User: The target is phosphoglycerate mutase from Propionibacteriaceae: MNRTLFLMRHAKAESHGLISDIGRELAPRGRQQAREAGLELADRGIELVLCSSSIRTRQTYDELRLRTADGAPVPVEYMEALYLGSSDIIRQRISEITDDISSLLVIAHSPGIPSLAAELAWASAPHESDRIGCWFPTSAYTEFAIDTPWSGLAYSDEGARLADVQRPRREF
The starting design is a 68-residue minibinder: MKHLRIKKFEFTVEAGDDEEAEYRIYKPAFKYHFDLDLDPNLKVEKEPVIDGNGRPMSLFHVTLQQED

In silico complex, binder last:
């Protein structure tokens, strides 16, 4: 059974929050980016979202407007550990997901999301891995095909194959 | 009282389109720890040029600037 993993960096946020970093909200451009990403992701069969507890990641999830086949919002789990979490922390949380889930989206932050994406891409696509590690703007996401149980990712990257990289268009 | 430091890095990129330019800007930004998705950390001035084979290109004058 093939599993699918999407790793996404939250959409563009305002440079300053009201009081603290965790409270920074999406900028208007970020809301637009998230909605566009949601249209791209709508037909991918995502069954569960793991989301950092920060406001900007919650708002990214909201703007994606992901729905199950019956029209309900895709279930989301908000996790404080994903707030500015390292690639190791993100990997650990993915590895704990029930095998009943076959398509998973993670919404979190730089550098953890780009780092994990580069790690998972390295064996099959080392050139893309280098680009992913340094070029992961807000609202970008990577897609991986996973040929192991989720728990296998705690031990090895070899079950992961890079399937796609999507970045919002930027003009100078 | 907080002491404010500004780090700044300037360079040029020649590229055939904005996508390649973006990559060539993000790579040094990553190396030197600039967050390009926070305003106003990135300034770019673009000018047309012709490469040695007569191919139209753009020259990007890049300024990265950020509180340290």
């Amino acid at each position: 059974m093939n599993r699918t993993l999407f790793l996404m960096r939250h959409a563009k946020a305002e440079s300053h929050g009201l009081i603290s970093d965790i409270g920074r909200e999406l900028a208007p451009r970020g809301r637009q980016q998230a909605r566009e990403a949601g249209l791209e992701l709508a037909d991918r069969g995502i069954e569960l979202v793991l989301c950092s507890s920060s406001i900007r990641t919650r708002q990214t999830y909201d703007e994606l407007r992901l729905r199950t086949a019956d029209g309900a919002p895709v279930p989301v789990e908000y996790m404080e550990a994903l707030y500015l979490g390292s690639s190791d922390i993100i990997r650990q949380r993915i590895s704990e997901i029930t095998d009943d889930i076959s398509s998973l989206l993670v919404i979190a932050h730089s550098p953890g999301i780009p780092s994990l994406a580069a790690e998972l891409a390295w064996a099959s696509a080392p050139h893309e891995s280098d680009r992913i590690g340094c070029w992961f703007p807000t609202s970008a996401y990577t897609e991986f095909a996973i040929d192991t149980p989720w728990s296998g990712l705690a031990y090895s990257d070899e079950g992961a194959r890079l399937a796609d990289v999507q970045r919002p268009r930027r003009e100078f | 009282m907080k002491h404010l430091r500004i780090k700044k890095f300037e360079f040029t990129v020649e590229a055939g389109d904005d996508e390649e330019a973006e990559y060539r800007i993000y790579k040094p930004a990553f190396k030197y720890h600039f967050d390009l998705d926070l305003d106003p950390n990135l300034k770019v001035e673009k000018e047309p040029v012709i490469d040695g084979n007569g191919r139209p290109m753009s020259l990007f004058h890049v300024t990265l600037q950020q509180e340290d």
Where do they meet?

Reply: All structures here are computed, and every verdict on binding comes from a prediction about the interface, with no measurement behind it. The binder's first helix lies along the target's R131, C134, W135 and P137 and reaches R170, E171 and F172 at the C-terminus. Binder strand residues V44 and F60 also meet F172. Nearby, a binder loop forms salt bridges, from D35 and D37 to target R9 and from D39 to target K12.

User: Taking the best design so far as the baseline at each step, what do D18R, I25T and K27F do together in the binder's first helix?

Reply: The variant is predicted to bind far more weakly. In the baseline, D18 hydrogen-bonds to the backbone of target F172, I25 rests against that residue, and K27 against target C134. With the substitutions, no reliable placement emerges. A reversed charge, a smaller side chain and a new ring arrive at once, so none can be singled out.

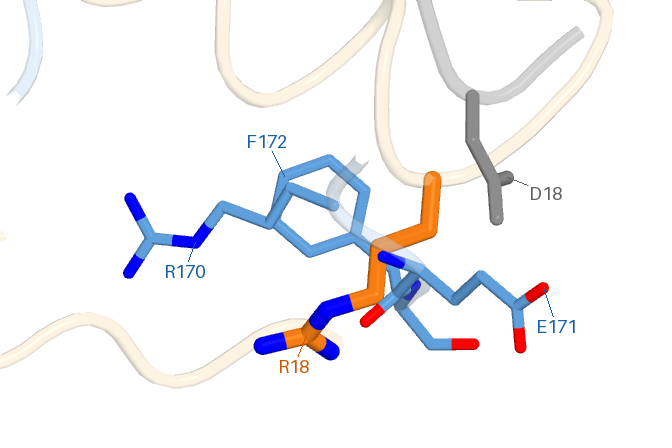
D18R near target R170, E171 and F172, with the variant laid onto the earlier pose; the old side chain is gray, the new one orange and target residues blue. Dashes in these pictures mark polar contacts in a single prediction; the text goes by what most predictions agree on, which may be fewer bonds.

User: What about K27A by itself?

Reply: It is also predicted to bind much more weakly, so the starting design stays. Alanine removes most of the chain that lies against target C134, and the binder can no longer be placed with confidence. That contact may matter in this sequence.

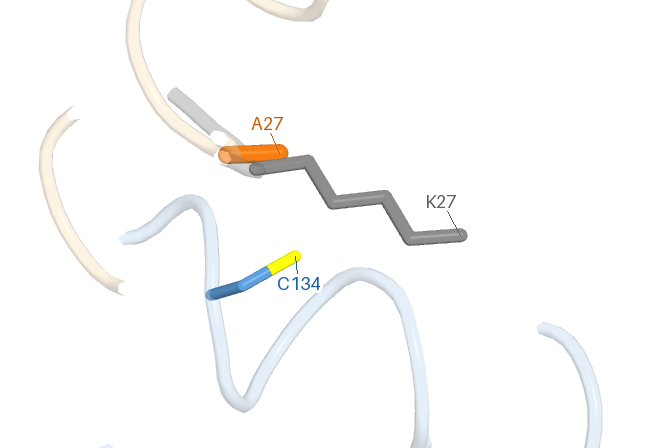
K27A beside target C134.

User: And P40E, in the binder's loop?

Reply: This design is predicted to bind more tightly and becomes the baseline. P40 makes no consistent target contact, and E40 only grazes target S15. Elsewhere, binder Y23 gains contact with target C134, while D35 loses its salt bridge to target R9 and D37 leaves target T138. Removing proline's backbone constraint may let the loop settle differently.

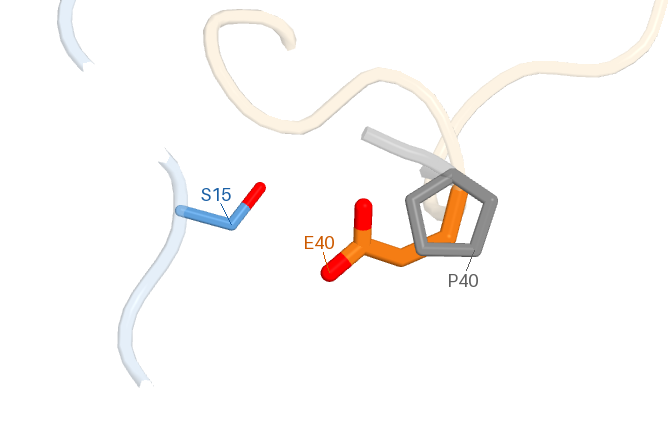
P40E with target S15.

User: What happens with F30L in the helix?

Reply: Predicted binding is about the same, and F30 stays. Leucine sits against target C134 as phenylalanine does, though binder Y26 loses touch with target P137. A nonpolar side chain seems to be enough here, with or without a ring.

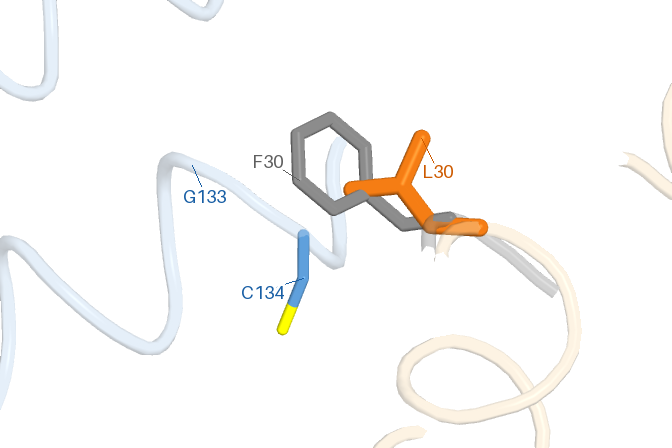
F30L next to target G133 and C134.

User: How does E22G fare?

Reply: It is predicted to bind more weakly and is dropped. In the baseline, E22 hydrogen-bonds to target W135 and lies against W135, R170 and F172. Glycine only brushes the two aromatic residues, and it also tends to destabilize helices. Binder Y23 gains a hydrogen bond and K27 a salt bridge, both to target D130, but these apparently fail to compensate.

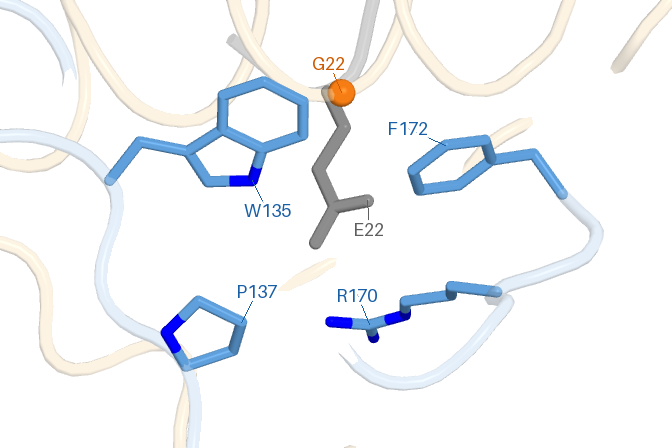
E22G among target W135, P137, R170 and F172.

User: What if position 40 changes again, with E40K?

Reply: The lysine version is predicted to bind more tightly still, and it is carried forward. K40 has no lasting contact with the target. Binder K46 now reaches target F172, while Y26 leaves target P137 and L38 slips away from target S15. Both charges improve on proline in the predictions, so an indirect effect on the loop is more plausible than a specific charge pairing.

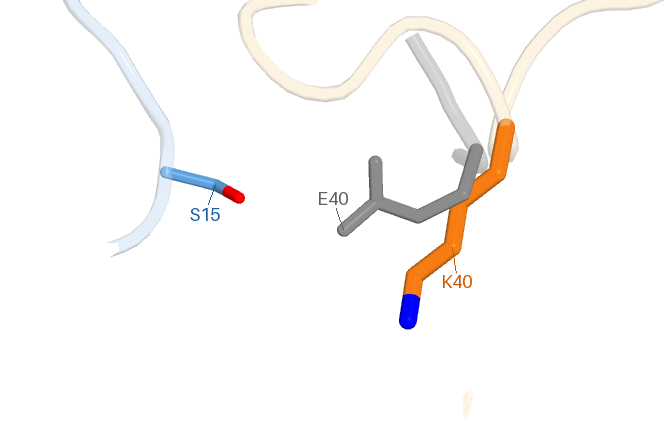
E40K with target S15.

User: What does F60R do, in the binder's third strand?

Reply: The design is predicted to bind more weakly, so F60 remains. Its ring lies against target F172, which arginine hardly reaches. Binder D18 also loses its hydrogen bond to the F172 backbone, although Y26 gains one to target R170. A charged side chain is probably a poor substitute in the nonpolar cradle around F172.

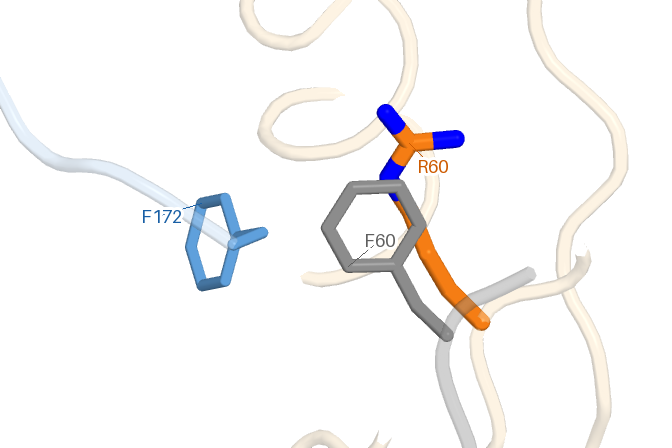
F60R beside target F172.

User: How about E19P and P28V in the helix, with L38N in the loop?

Reply: Together they are predicted to bind more tightly, and all three enter the baseline. The contacts do not explain it. P19 touches target W135 less than E19 does, position 28 stays off the target, N38 gives up a faint contact with target S15, and binder K46 leaves target F172. Proline generally suits the start of a helix better than its interior, so the fold may benefit, but no substitution can be credited alone.

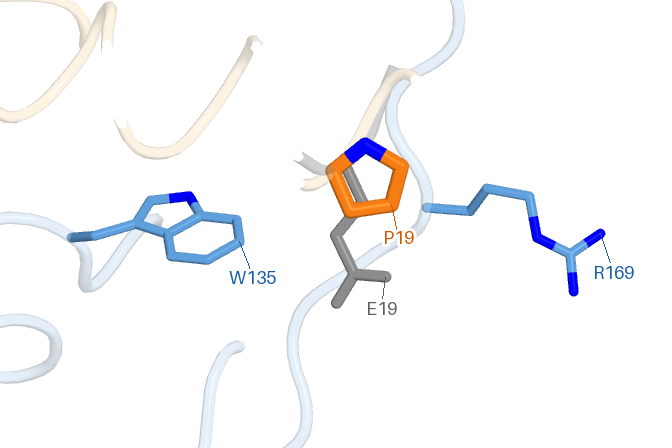
E19P near target W135 and R169.

User: And Y26F in the same helix?

Reply: It is predicted to bind far more weakly and is not kept. Y26 lies against target W135, and although phenylalanine retains the ring, the variant finds no dependable pose. The only chemical difference is the hydroxyl, which has no hydrogen bond to the target in this baseline, so the contacts leave the size of the loss unexplained.

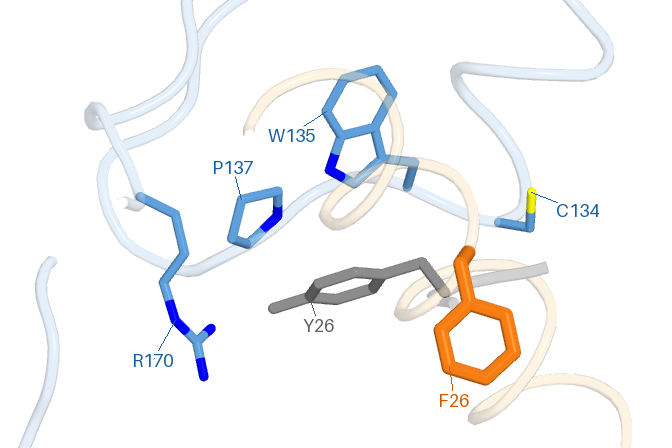
Y26F near target C134, W135, P137 and R170, with the variant laid onto the earlier pose.

User: What comes of D39E in the loop?

Reply: The predicted binding hardly changes, and D39 stays. By now the aspartate forms salt bridges with both target K12 and R29. Glutamate keeps both and adds some packing against K12. This basic patch appears to accept a carboxylate at either length.

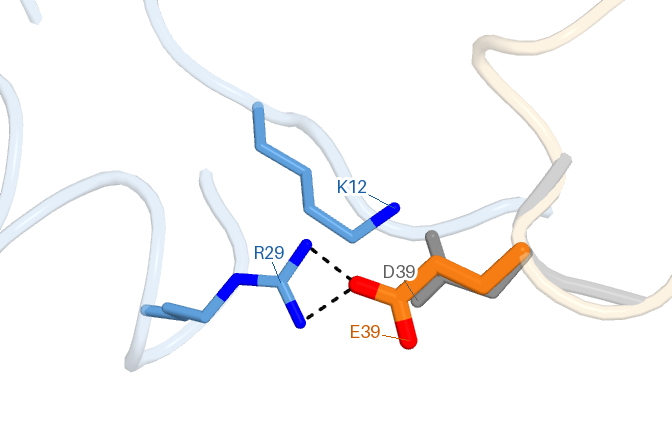
D39E with target K12 and R29.

User: What about I25L and F30Y in the helix, plus L42K in the second strand?

Reply: That combination is predicted to bind more weakly, leaving the baseline as it is. L25 still meets target F172, and Y30 still meets target C134. At position 42, a leucine that skims target R170 and F172 becomes a lysine whose positive charge sits near R170. Repulsion is a reasonable suspect, though this step does not isolate it.

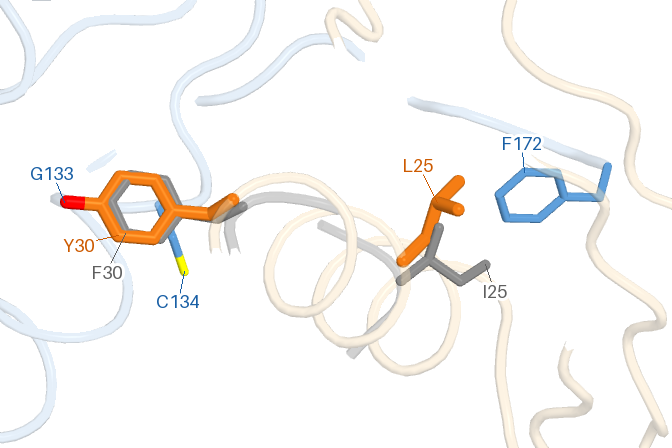
F30Y and I25L with target G133, C134 and F172.

User: How does Y23I turn out?

Reply: The variant is predicted to bind much more weakly, so the tyrosine is retained. Y23 spans target R131, C134 and W135, and with isoleucine the complex has no trustworthy arrangement. A short, branched side chain probably cannot cover the surface that the broad ring does.

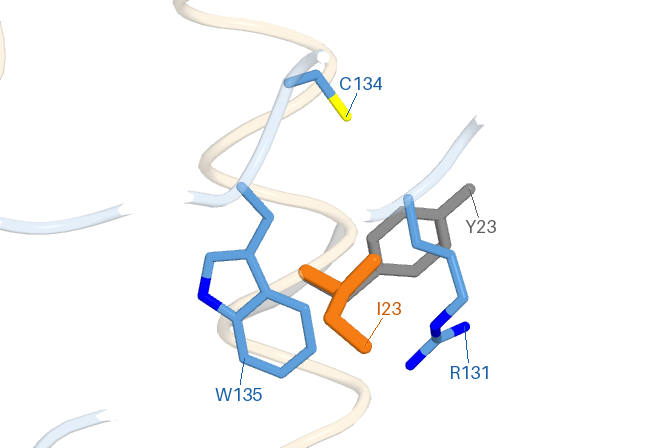
Y23I near target R131, C134 and W135, with the variant laid onto the earlier pose.

User: What does E22L do?

Reply: It is predicted to bind far more weakly and is set aside. The binder adopts a different pose, in which L22 makes no regular contact with the target. Leucine cannot accept the hydrogen bond from target W135 and offers no charge to target R170, which suggests that nonpolar bulk cannot do the job of E22.

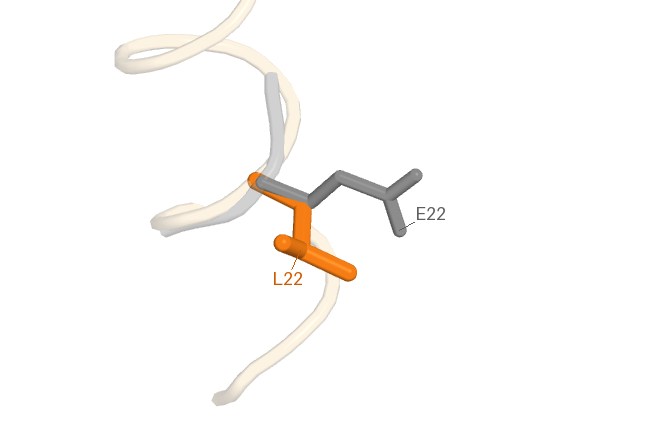
E22L with the old binder laid onto the new pose, where no target residue is close enough to be drawn.

User: What happens if K27A is made on the current baseline?

Reply: This time predicted binding is essentially unchanged, and K27 stays. Alanine keeps only a light touch on target C134. The same substitution brings a large predicted loss in the starting design, so the changes since then may make the pose less dependent on this lysine. A substitution's effect can depend on the sequence around it.

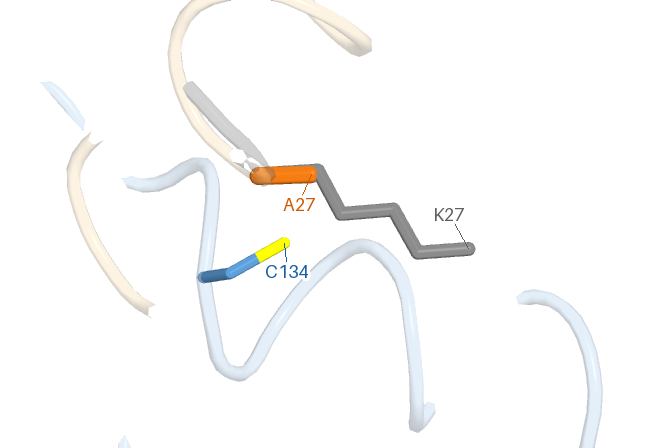
K27A beside target C134.

User: And E22Q?

Reply: Glutamine is predicted to bind much more weakly, so E22 remains. Q22 preserves the hydrogen bond to target W135 and the packing with W135 and F172, but loses contact with target R170. Binder Y26 regains target P137 and K46 regains F172, to no avail. Since glutamine has nearly the same shape as glutamate, the negative charge near R170 probably matters. Glycine and leucine lack it too.

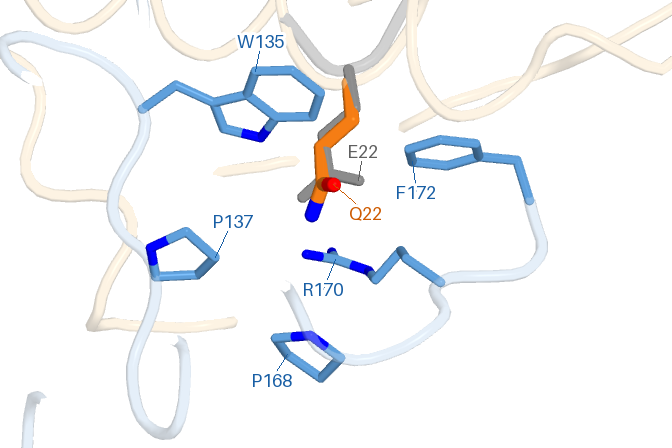
E22Q among target W135, P137, P168, R170 and F172.

User: What is the result of F60L?

Reply: The design is predicted to bind far more weakly, and F60 is kept. With leucine replacing the ring against target F172, the binding pose becomes uncertain. Taken with F60R, this suggests that the position needs the size or flat face of an aromatic ring, either to meet F172 or to support the binder's fold.

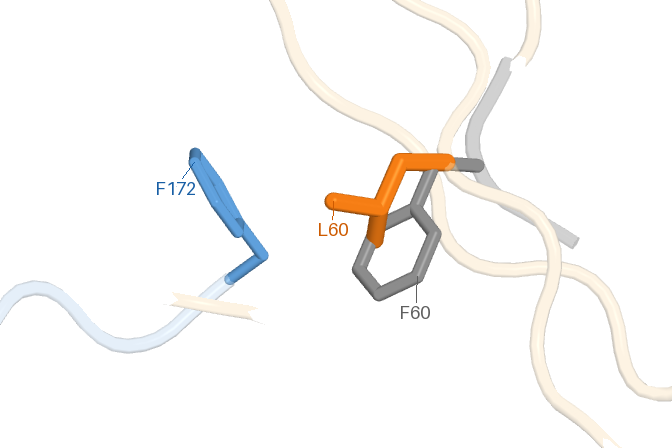
F60L beside target F172, with the variant laid onto the earlier pose.

User: How about P19S?

Reply: The two are predicted to bind about equally, so P19 stays. Serine, like proline, makes only glancing contact with target W135. Proline itself therefore seems unnecessary for the earlier gain from the triple substitution.

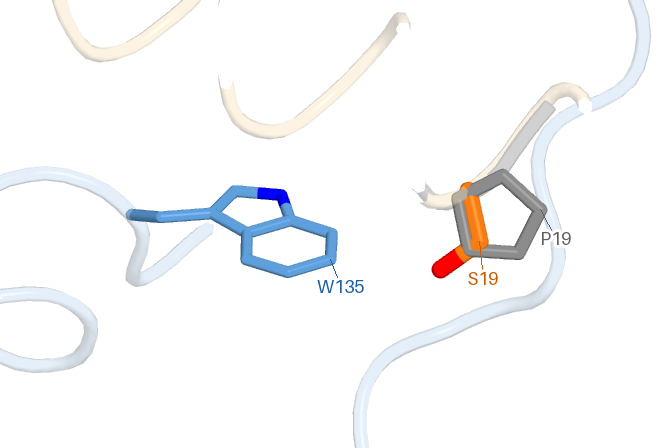
P19S next to target W135.

User: What does D37R do in the loop?

Reply: It is predicted to bind much more weakly and is discarded. D37 forms a salt bridge with target R9 and a backbone hydrogen bond to target K12. Arginine keeps that hydrogen bond but puts a positive charge near target R9 and R24. Trading attraction for repulsion is the likely cause.

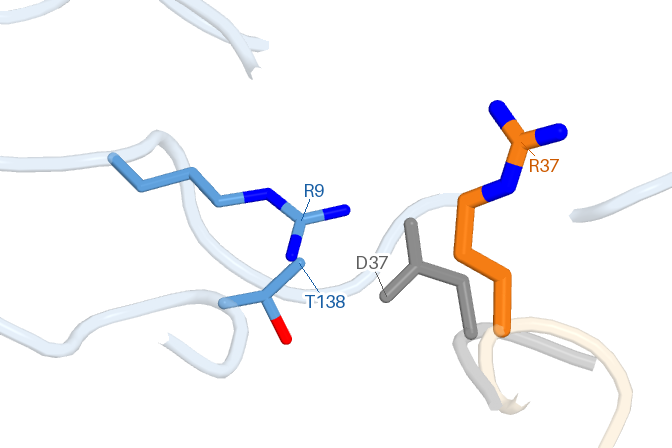
D37R with target R9 and T138.

User: And P19N, D39Q and V44G together?

Reply: The set is predicted to bind far more weakly, so the baseline holds. N19 makes fuller contact with target W135, but Q39, while still against target K12, forms no salt bridge to K12 or R29. G44 scarcely reaches target F172, and binder D18 lets go of F172 entirely. New contacts from binder Y26 and L42 to target R170 evidently do not make up for this. Both the acidic loop and the F172 cradle suffer, so the blame cannot be divided.

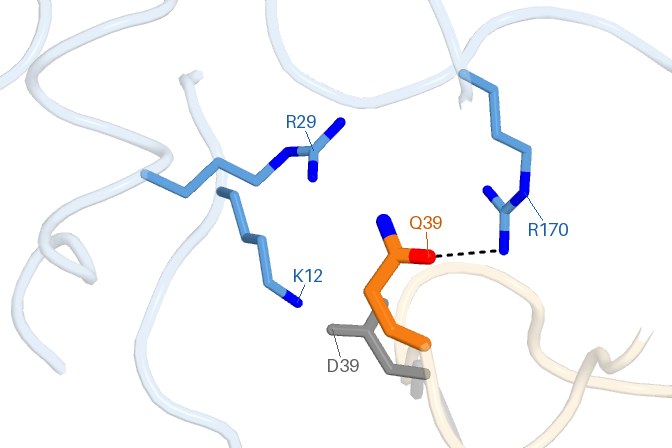
D39Q with target K12, R29 and R170.

User: Which design comes out best overall?

Reply: It is the one carrying E19P, P28V, L38N and P40K: MKHLRIKKFEFTVEAGDDPEAEYRIYKVAFKYHFDLDNDKNLKVEKEPVIDGNGRPMSLFHVTLQQED
It is predicted to bind far more tightly than the start, with a confidently modelled interface. None of the four new side chains makes a firm target contact, so they probably act through the binder's own shape.

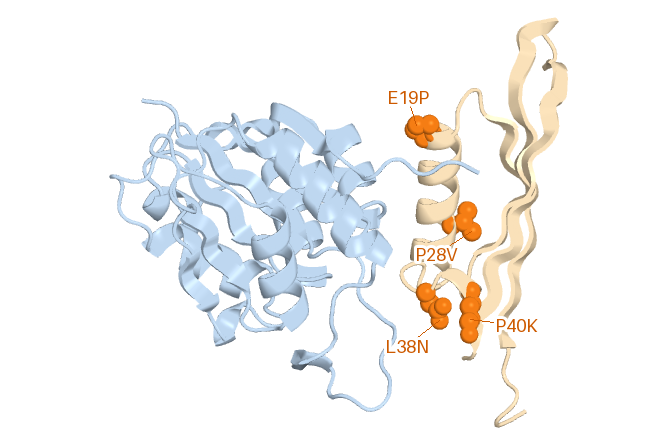
The final complex, with the target pale blue, the binder pale orange and the side chains that differ from the start as orange spheres.

User: What does this target want from a binder?

Reply: The predictions favor a grip on three neighboring patches. Around target F172, they favor an aromatic F60, with nonpolar I25 and V44 alongside and D18 hydrogen-bonded to the backbone, though those last three change only in combinations. Along target R131, C134 and W135, they favor tyrosines at 23 and 26, with a glutamate at 22 linking W135 to R170. At target R9, K12 and R29, they favor an acidic loop, with aspartate at 37 and either aspartate or glutamate at 39.

Binder position 19 accepts proline or serine, 30 accepts phenylalanine or leucine, and 27 tolerates alanine only in the improved design. The predictions argue against neutralizing E22, removing the ring at 23 or 60, taking the hydroxyl from Y26, and placing positive charge near the target's arginines, most clearly at binder position 37.